The target is the flagellar transcriptional regulator FlhD from Pseudomonadota.

Target sequence: MIDIISLNRQFLIMAREAASSKSGELVTGLSRQVLEKLATLSVDQIDVIAKQSGVSLFRLRLTEAEVDRLLNLDGARRQSYLLNVLSVEDR

Starting minibinder sequence: GEEEIERAVAAHIRATGIDFSPKLIEAVRNYYRSGREYFIAAAEAAENGDLKKKAEKSREFYEAFKEFLRIGDEFLEEREKEKEKSS

All structures and effects on binding here are computed, so they are presumably sensible estimates but are not measurements.

## Candidate 1: p.Arg29His

Arg29, on the binder's second helix, rests against target Gln79. With histidine there, predicted binding is essentially unchanged. The ring keeps the same contact, which suggests that arginine's length and charge matter little here. The starting design is retained.

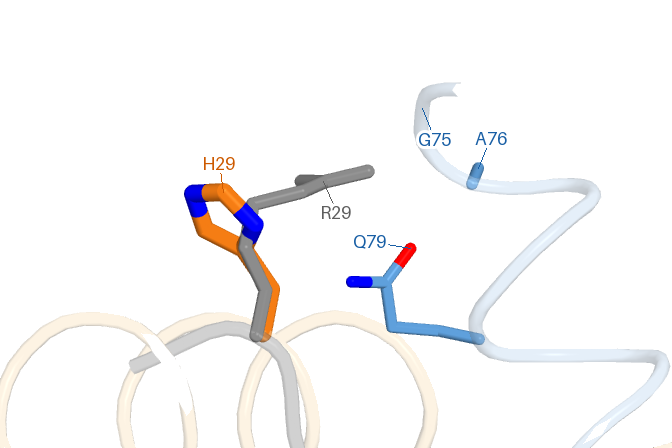
p.Arg29His, with the old side chain in gray, the new one in orange, and target Gly75, Ala76 and Gln79 in blue. Each close-up shows one of several predicted models, with close polar atoms joined by dashes; a bond that most other predictions lack is treated as absent in the text.

## Candidate 2: p.Arg36Phe

Arg36, also on helix 2, has no consistent partner on the target. The phenylalanine variant ranks far better and becomes the best design so far.

Phe36 packs against Phe58 of FlhD, and the binder settles into a different pose. Helix 1 gives up contacts with target Asn72, Arg77 and Tyr81, while binder His12 reaches target Leu26 and Val27, and binder Phe20 also meets Leu26. The gain probably comes from covering hydrophobic surface, both directly and through the repositioning.

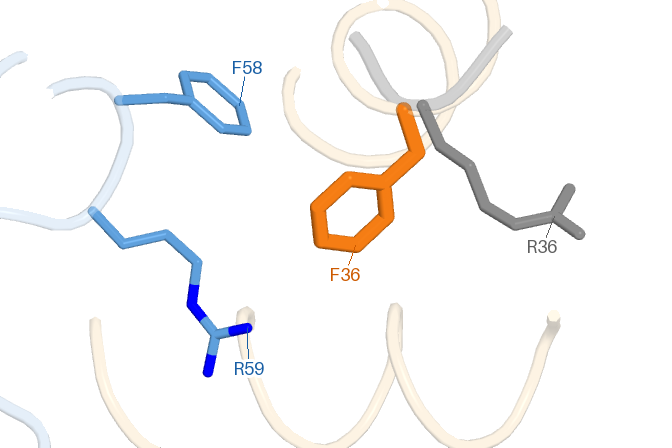
p.Arg36Phe beside target Phe58 and Arg59, with the old binder superposed on the new pose.

## Candidate 3: p.Gly35Ile, p.Phe36Arg, p.Phe61Leu, p.Asp73Glu

On helix 2, Gly35 grazes target Leu7 and Phe58, and Phe36 lies against the latter. On helix 3, Phe61 contacts target Gln10, Met14 and Phe58, while Asp73 hydrogen-bonds to the target's Lys22–Ser23 loop. Together, the four substitutions rank about level with the best design so far and are not kept.

The pose moves, and Arg36 makes no lasting contact, but binder Ile35 and Phe39 now cover target Phe58. Leu61 retains target Met14 and Phe58, and Glu73 bonds to target Ser21. Other hydrophobic residues may be standing in for Phe36, though the individual effects cannot be separated.

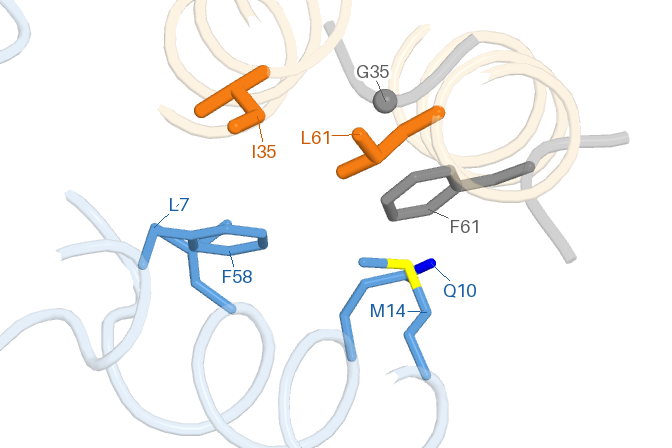
p.Phe61Leu and p.Gly35Ile with target Leu7, Gln10, Met14 and Phe58.

## Candidate 4: p.Phe39Asn

Phe39 on helix 2 leans on target Ile4 and Leu7. Asparagine leaves predicted affinity about the same and is not adopted. It still touches Leu7 but loses Ile4, so that contact appears dispensable.

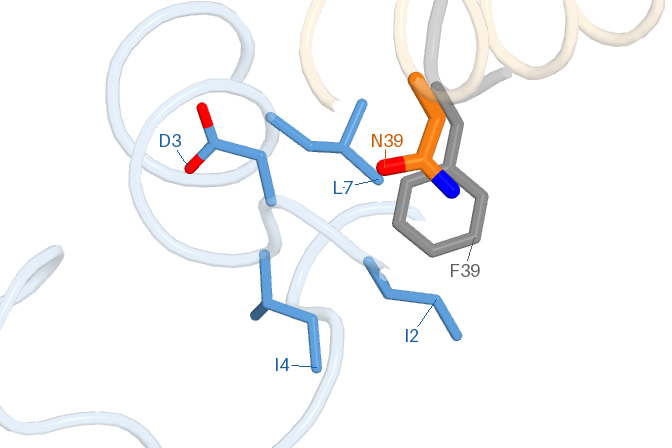
p.Phe39Asn near target Ile2, Asp3, Ile4 and Leu7.

## Candidate 5: p.Tyr38His

The neighboring binder residue, Tyr38, lies across Ser6, Leu7 and Gln10 of the target's first helix. Histidine is expected to reduce affinity, so tyrosine stays. His38 keeps Leu7 and hydrogen-bonds to Gln10, but no longer covers Ser6, and binder Phe61 loses its own contact with Gln10. The new bond apparently does not repay the packing lost with a smaller, more polar ring.

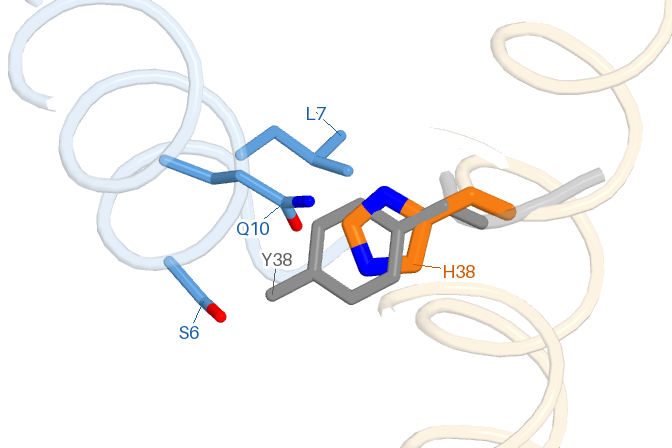
p.Tyr38His against target Ser6, Leu7 and Gln10.

## Candidate 6: p.Lys54Tyr

Lys54 on helix 3 donates a hydrogen bond to target Ser6. With tyrosine, the design is predicted to bind worse and is set aside. Tyr54 only brushes Ser6, and binder Tyr38 also leaves that residue, bonding to target Gln10. The flexible lysine probably reaches this polar spot in a way that a rigid ring cannot.

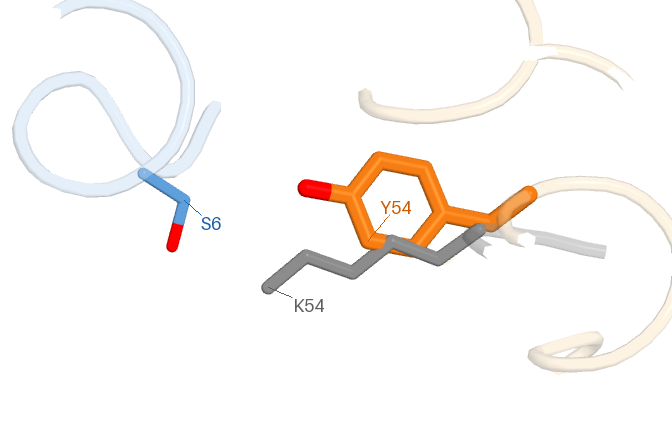
p.Lys54Tyr beside target Ser6.

## Candidate 7: p.Tyr38Ser

Serine now replaces the binder tyrosine that spans target Ser6, Leu7 and Gln10. This candidate ranks far worse and is dropped. Ser38 hardly reaches Gln10, the pose changes, and binder Lys54 and Phe61 lose target Ser6 and Gln10, respectively. Taken with the histidine result, this suggests that a large ring at position 38 both covers the target helix and steadies the surrounding contacts.

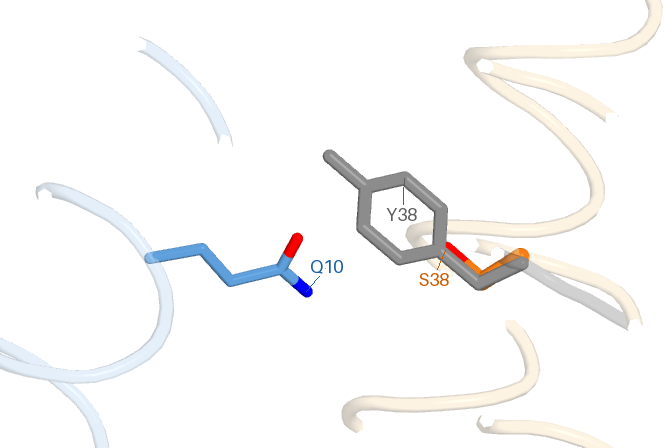
p.Tyr38Ser near target Gln10, with the old binder superposed on the new pose.

## Candidate 8: p.Phe61Trp

Binder Phe61 sits among target Gln10, Met14 and Phe58. Tryptophan is expected to enhance affinity, and it is carried forward. Trp61 keeps those partners and adds target Leu7 and Phe11. The larger indole seems to fill a mostly hydrophobic hollow that phenylalanine only partly occupies.

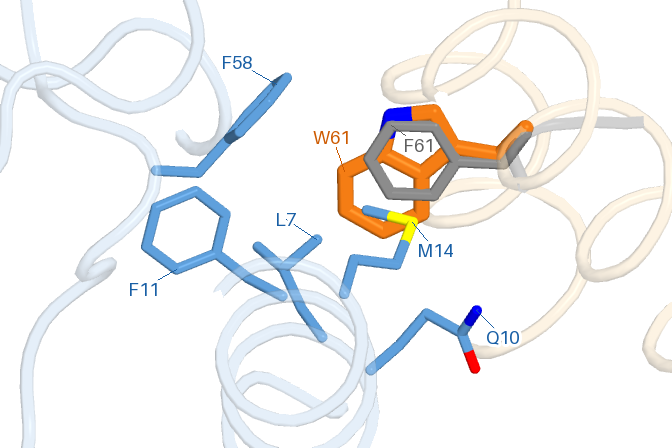
p.Phe61Trp among target Leu7, Gln10, Phe11, Met14 and Phe58, with the old binder superposed on the new pose.

## Candidate 9: p.Ala8Tyr, p.Trp61Phe, p.Lys66Tyr, p.Gly72Leu

Ala8 on helix 1 skims target Ser87, while Lys66 and Gly72 on helix 3 just reach target Glu17 and Ser23, respectively. Trp61 occupies the hollow by target Phe11 and Met14. Predicted binding is sharply reduced, and all four substitutions are discarded.

No reliable placement of the binder emerges, so there are no new contacts to interpret. Reverting Trp61 presumably costs something, but earlier designs dock with phenylalanine there, so added bulk at the other sites may contribute.

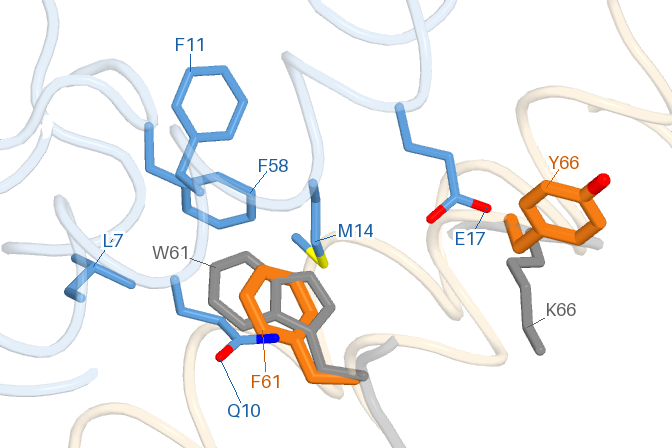
p.Trp61Phe and p.Lys66Tyr, overlaid on the earlier pose, with target Leu7, Gln10, Phe11, Met14, Glu17 and Phe58.

## Candidate 10: p.Leu69Phe

Leu69 on helix 3 fits against target Ala18 and Val27, with a backbone hydrogen bond to target Ser23. The phenylalanine variant is expected to be a much weaker binder, so leucine remains. The complex can no longer be modelled with confidence. A plausible reading is that this site is too snug for a broad, flat ring.

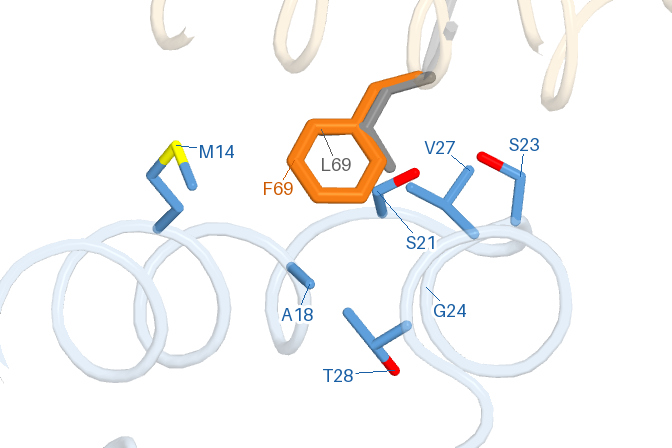
p.Leu69Phe with nearby target residues, including Met14, Ala18, Ser23 and Val27.

## Candidate 11: p.Phe20Trp

Phe20, in the loop between the binder's first two helices, touches target Leu26. With tryptophan the design ranks better and becomes the best design so far.

Trp20 stays on Leu26, now joined by binder Leu24. Binder His12 trades packing on target Val27 for a hydrogen bond to its backbone. Further away, target Gln10 gains a backbone hydrogen bond from binder Ser58 and loses contact with Tyr38. Fuller coverage of Leu26 may explain the gain, although these small adjustments could share in it.

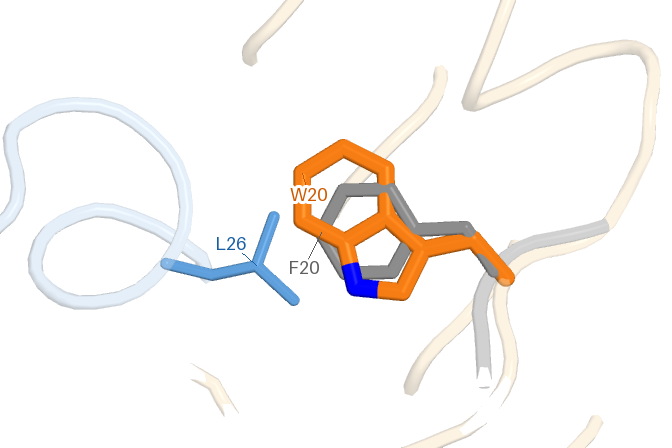
p.Phe20Trp against target Leu26.

## Candidate 12: p.Tyr62Phe, p.Phe65Tyr, p.Asp73Asn, p.Leu76Val

All four sites lie on helix 3. Tyr62 contacts target Met14 and hydrogen-bonds to Glu17, and Phe65 covers target Met14, Ala18 and Val27. Asp73 bonds to target Lys22 and Ser23, while Leu76 touches both of those and Leu26. The combination is predicted to bind far worse and is not kept.

In the altered pose, Phe62 lacks the bond to Glu17, and Tyr65 bonds to the Met14 backbone but leaves Ala18. Asn73 keeps only part of the loop's hydrogen-bond network, and Val76 falls short of Leu26. Each substitution looks conservative, but their losses may add up, and none can be singled out.

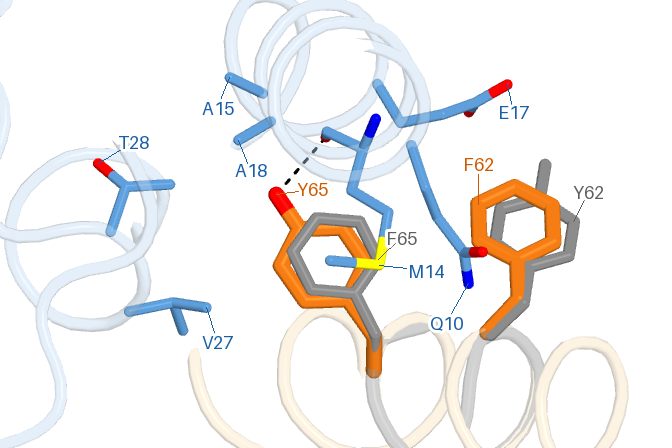
p.Phe65Tyr and p.Tyr62Phe near target Met14, Glu17, Ala18, Val27 and Thr28, with the old binder superposed on the new pose.

## Candidate 13: p.Tyr38Phe

In the best design so far, Tyr38 rests on target Ser6 and Leu7. Removing its hydroxyl makes no real difference to predicted binding, and the design stays as it is. Phe38 holds both contacts, supporting the idea that the six-membered ring is the useful part.

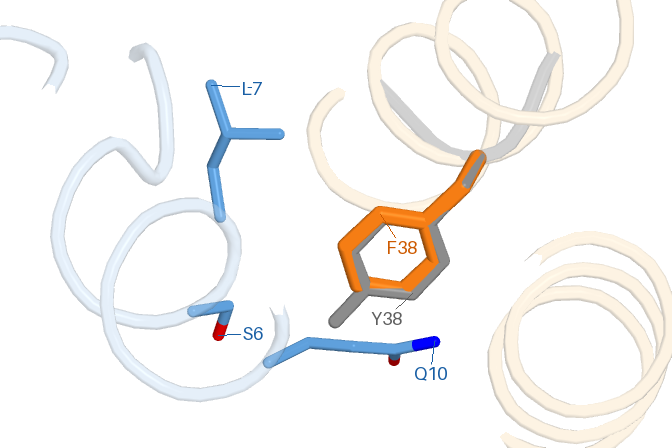
p.Tyr38Phe by target Ser6, Leu7 and Gln10, with the old binder superposed on the new pose.

## Candidate 14: p.Ala42Tyr

Ala42 on helix 2 sits against target Asp3. Tyrosine ranks worse, so alanine is retained. Tyr42 packs and hydrogen-bonds with target Asp3 and Ser6, but binder Tyr38 loses Ser6, and binder Ala46 and Glu47 both lose target Met1. The large ring seems to make its contacts at its neighbors' expense.

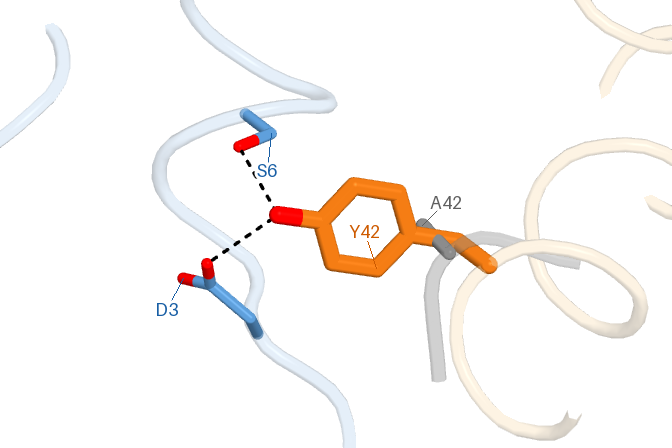
p.Ala42Tyr with target Asp3 and Ser6.

## Candidate 15: p.Phe68Trp

Phe68 on helix 3 covers target Leu26 and Val27. Tryptophan here is expected to reduce affinity greatly and is rejected. The prediction offers no trustworthy binding mode, so the cause is uncertain, but phenylalanine may already fill the available space.

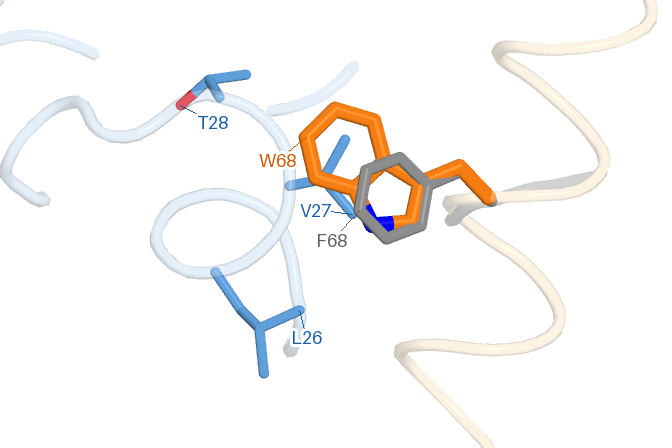
p.Phe68Trp, overlaid on the earlier pose, with target Leu26, Val27 and Thr28.

## Candidate 16: p.Glu77Lys

Glu77, toward the end of helix 3, makes only glancing contact with target Lys22. Reversing its charge leaves the ranking about level, and glutamate stays. Lys77 finds no regular partner, as might be expected at the rim. Elsewhere, a new salt bridge from binder Glu47 to target Arg78 may offset contacts lost at target Ser23 and Leu26.

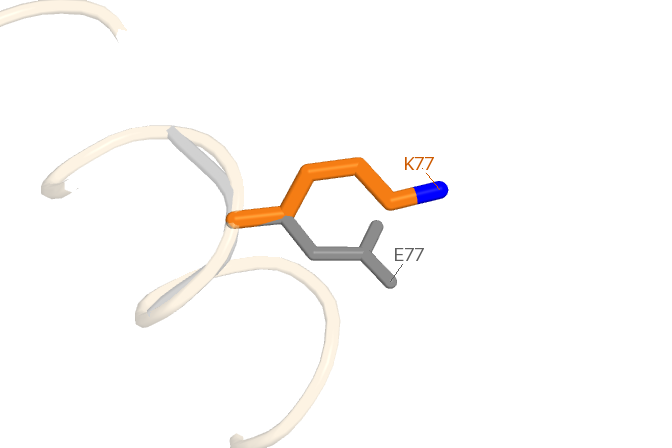
p.Glu77Lys, with the old binder superposed on the new pose and no target residue near enough to draw.

## Candidate 17: p.Tyr38Phe, p.Ile40Arg, p.Ala46Lys, p.Glu47Arg

Along helix 2, Tyr38 contacts target Ser6 and Leu7, and Ile40 has no persistent target partner. Ala46 and Glu47 touch target Met1, the glutamate also bonding to its backbone. Predicted binding is improved, and all four substitutions are carried forward.

Phe38 packs as before, and neither arginine steadily engages FlhD. Lys46 lies along target Met1 and Asp3 and hydrogen-bonds to the Ile2 backbone. A positive side chain beside Asp3 is an appealing explanation, especially as p.Tyr38Phe alone is neutral, but the lysine is never tested apart from the arginines.

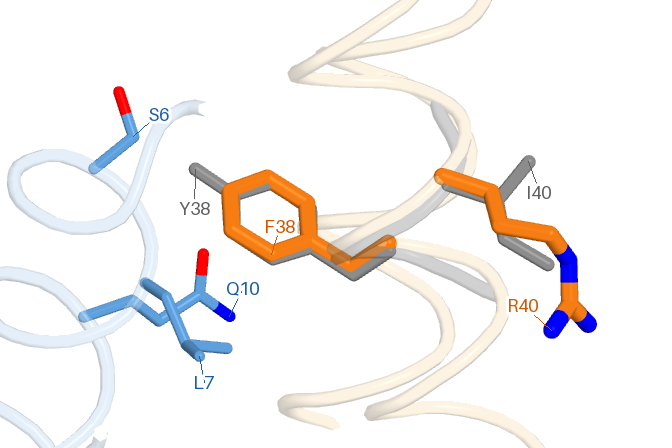
p.Tyr38Phe and p.Ile40Arg with target Ser6, Leu7 and Gln10.

## Candidate 18: p.Ala11Tyr

Ala11 on helix 1 lies just within reach of target Arg61. With tyrosine, predicted binding is about the same, and the substitution is not taken up. Tyr11 merely grazes target Arg91, probably burying too little surface to matter.

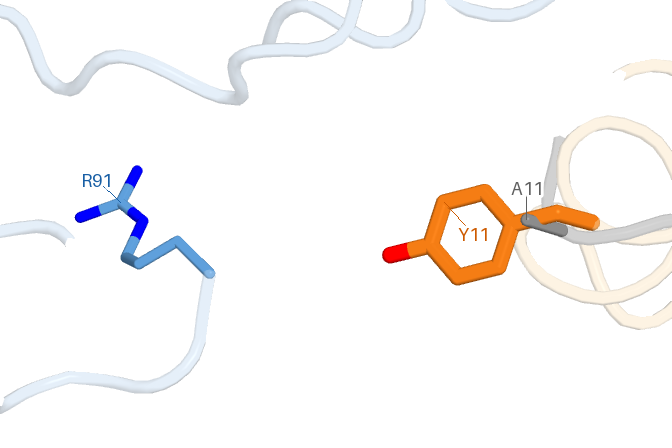
p.Ala11Tyr near target Arg91.

## The resulting design

Candidate 17 is the best overall, ranking far better than the start, with a confidently predicted interface. It carries p.Phe20Trp, p.Arg36Phe, p.Tyr38Phe, p.Ile40Arg, p.Ala46Lys, p.Glu47Arg and p.Phe61Trp.

Final sequence: GEEEIERAVAAHIRATGIDWSPKLIEAVRNYYRSGFEFFRAAAEAKRNGDLKKKAEKSREWYEAFKEFLRIGDEFLEEREKEKEKSS

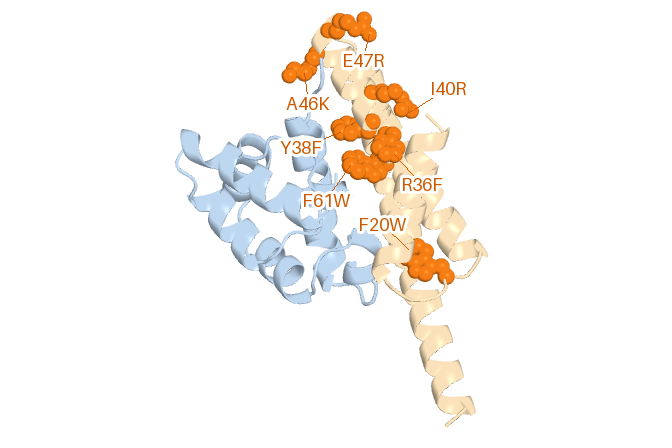
The whole final complex, with the target in pale blue, the binder in pale orange, and side chains that differ from the start as orange spheres.

## What FlhD wants from a binder

The predictions favor aromatic cover over two hydrophobic regions. Around target Leu7, Phe11, Met14 and Phe58, they prefer tryptophan at binder position 61, phenylalanine at 36, and phenylalanine or tyrosine at 38. Around target Ala18, Leu26 and Val27, they prefer tryptophan at 20, phenylalanine at 68 and leucine at 69, with binder Phe65 bridging the two regions.

Polar contacts frame this core. Lysine is favored over tyrosine at binder position 54, facing target Asp3 and Ser6. The top-ranked design also places Lys46 by the target's N-terminus, Tyr62 on target Glu17, and Asp73 and Leu76 on the target's Lys22–Ser23 loop, though none of these is tested alone. Binder positions 11, 29, 39 and 77 tolerate the substitutions tried.

The predictions argue against a smaller, polar residue at 38 and against extra bulk at 42, 68 or 69. A bigger ring appears to help only where there is room for it, and a new hydrogen bond may not pay when neighboring packing is lost.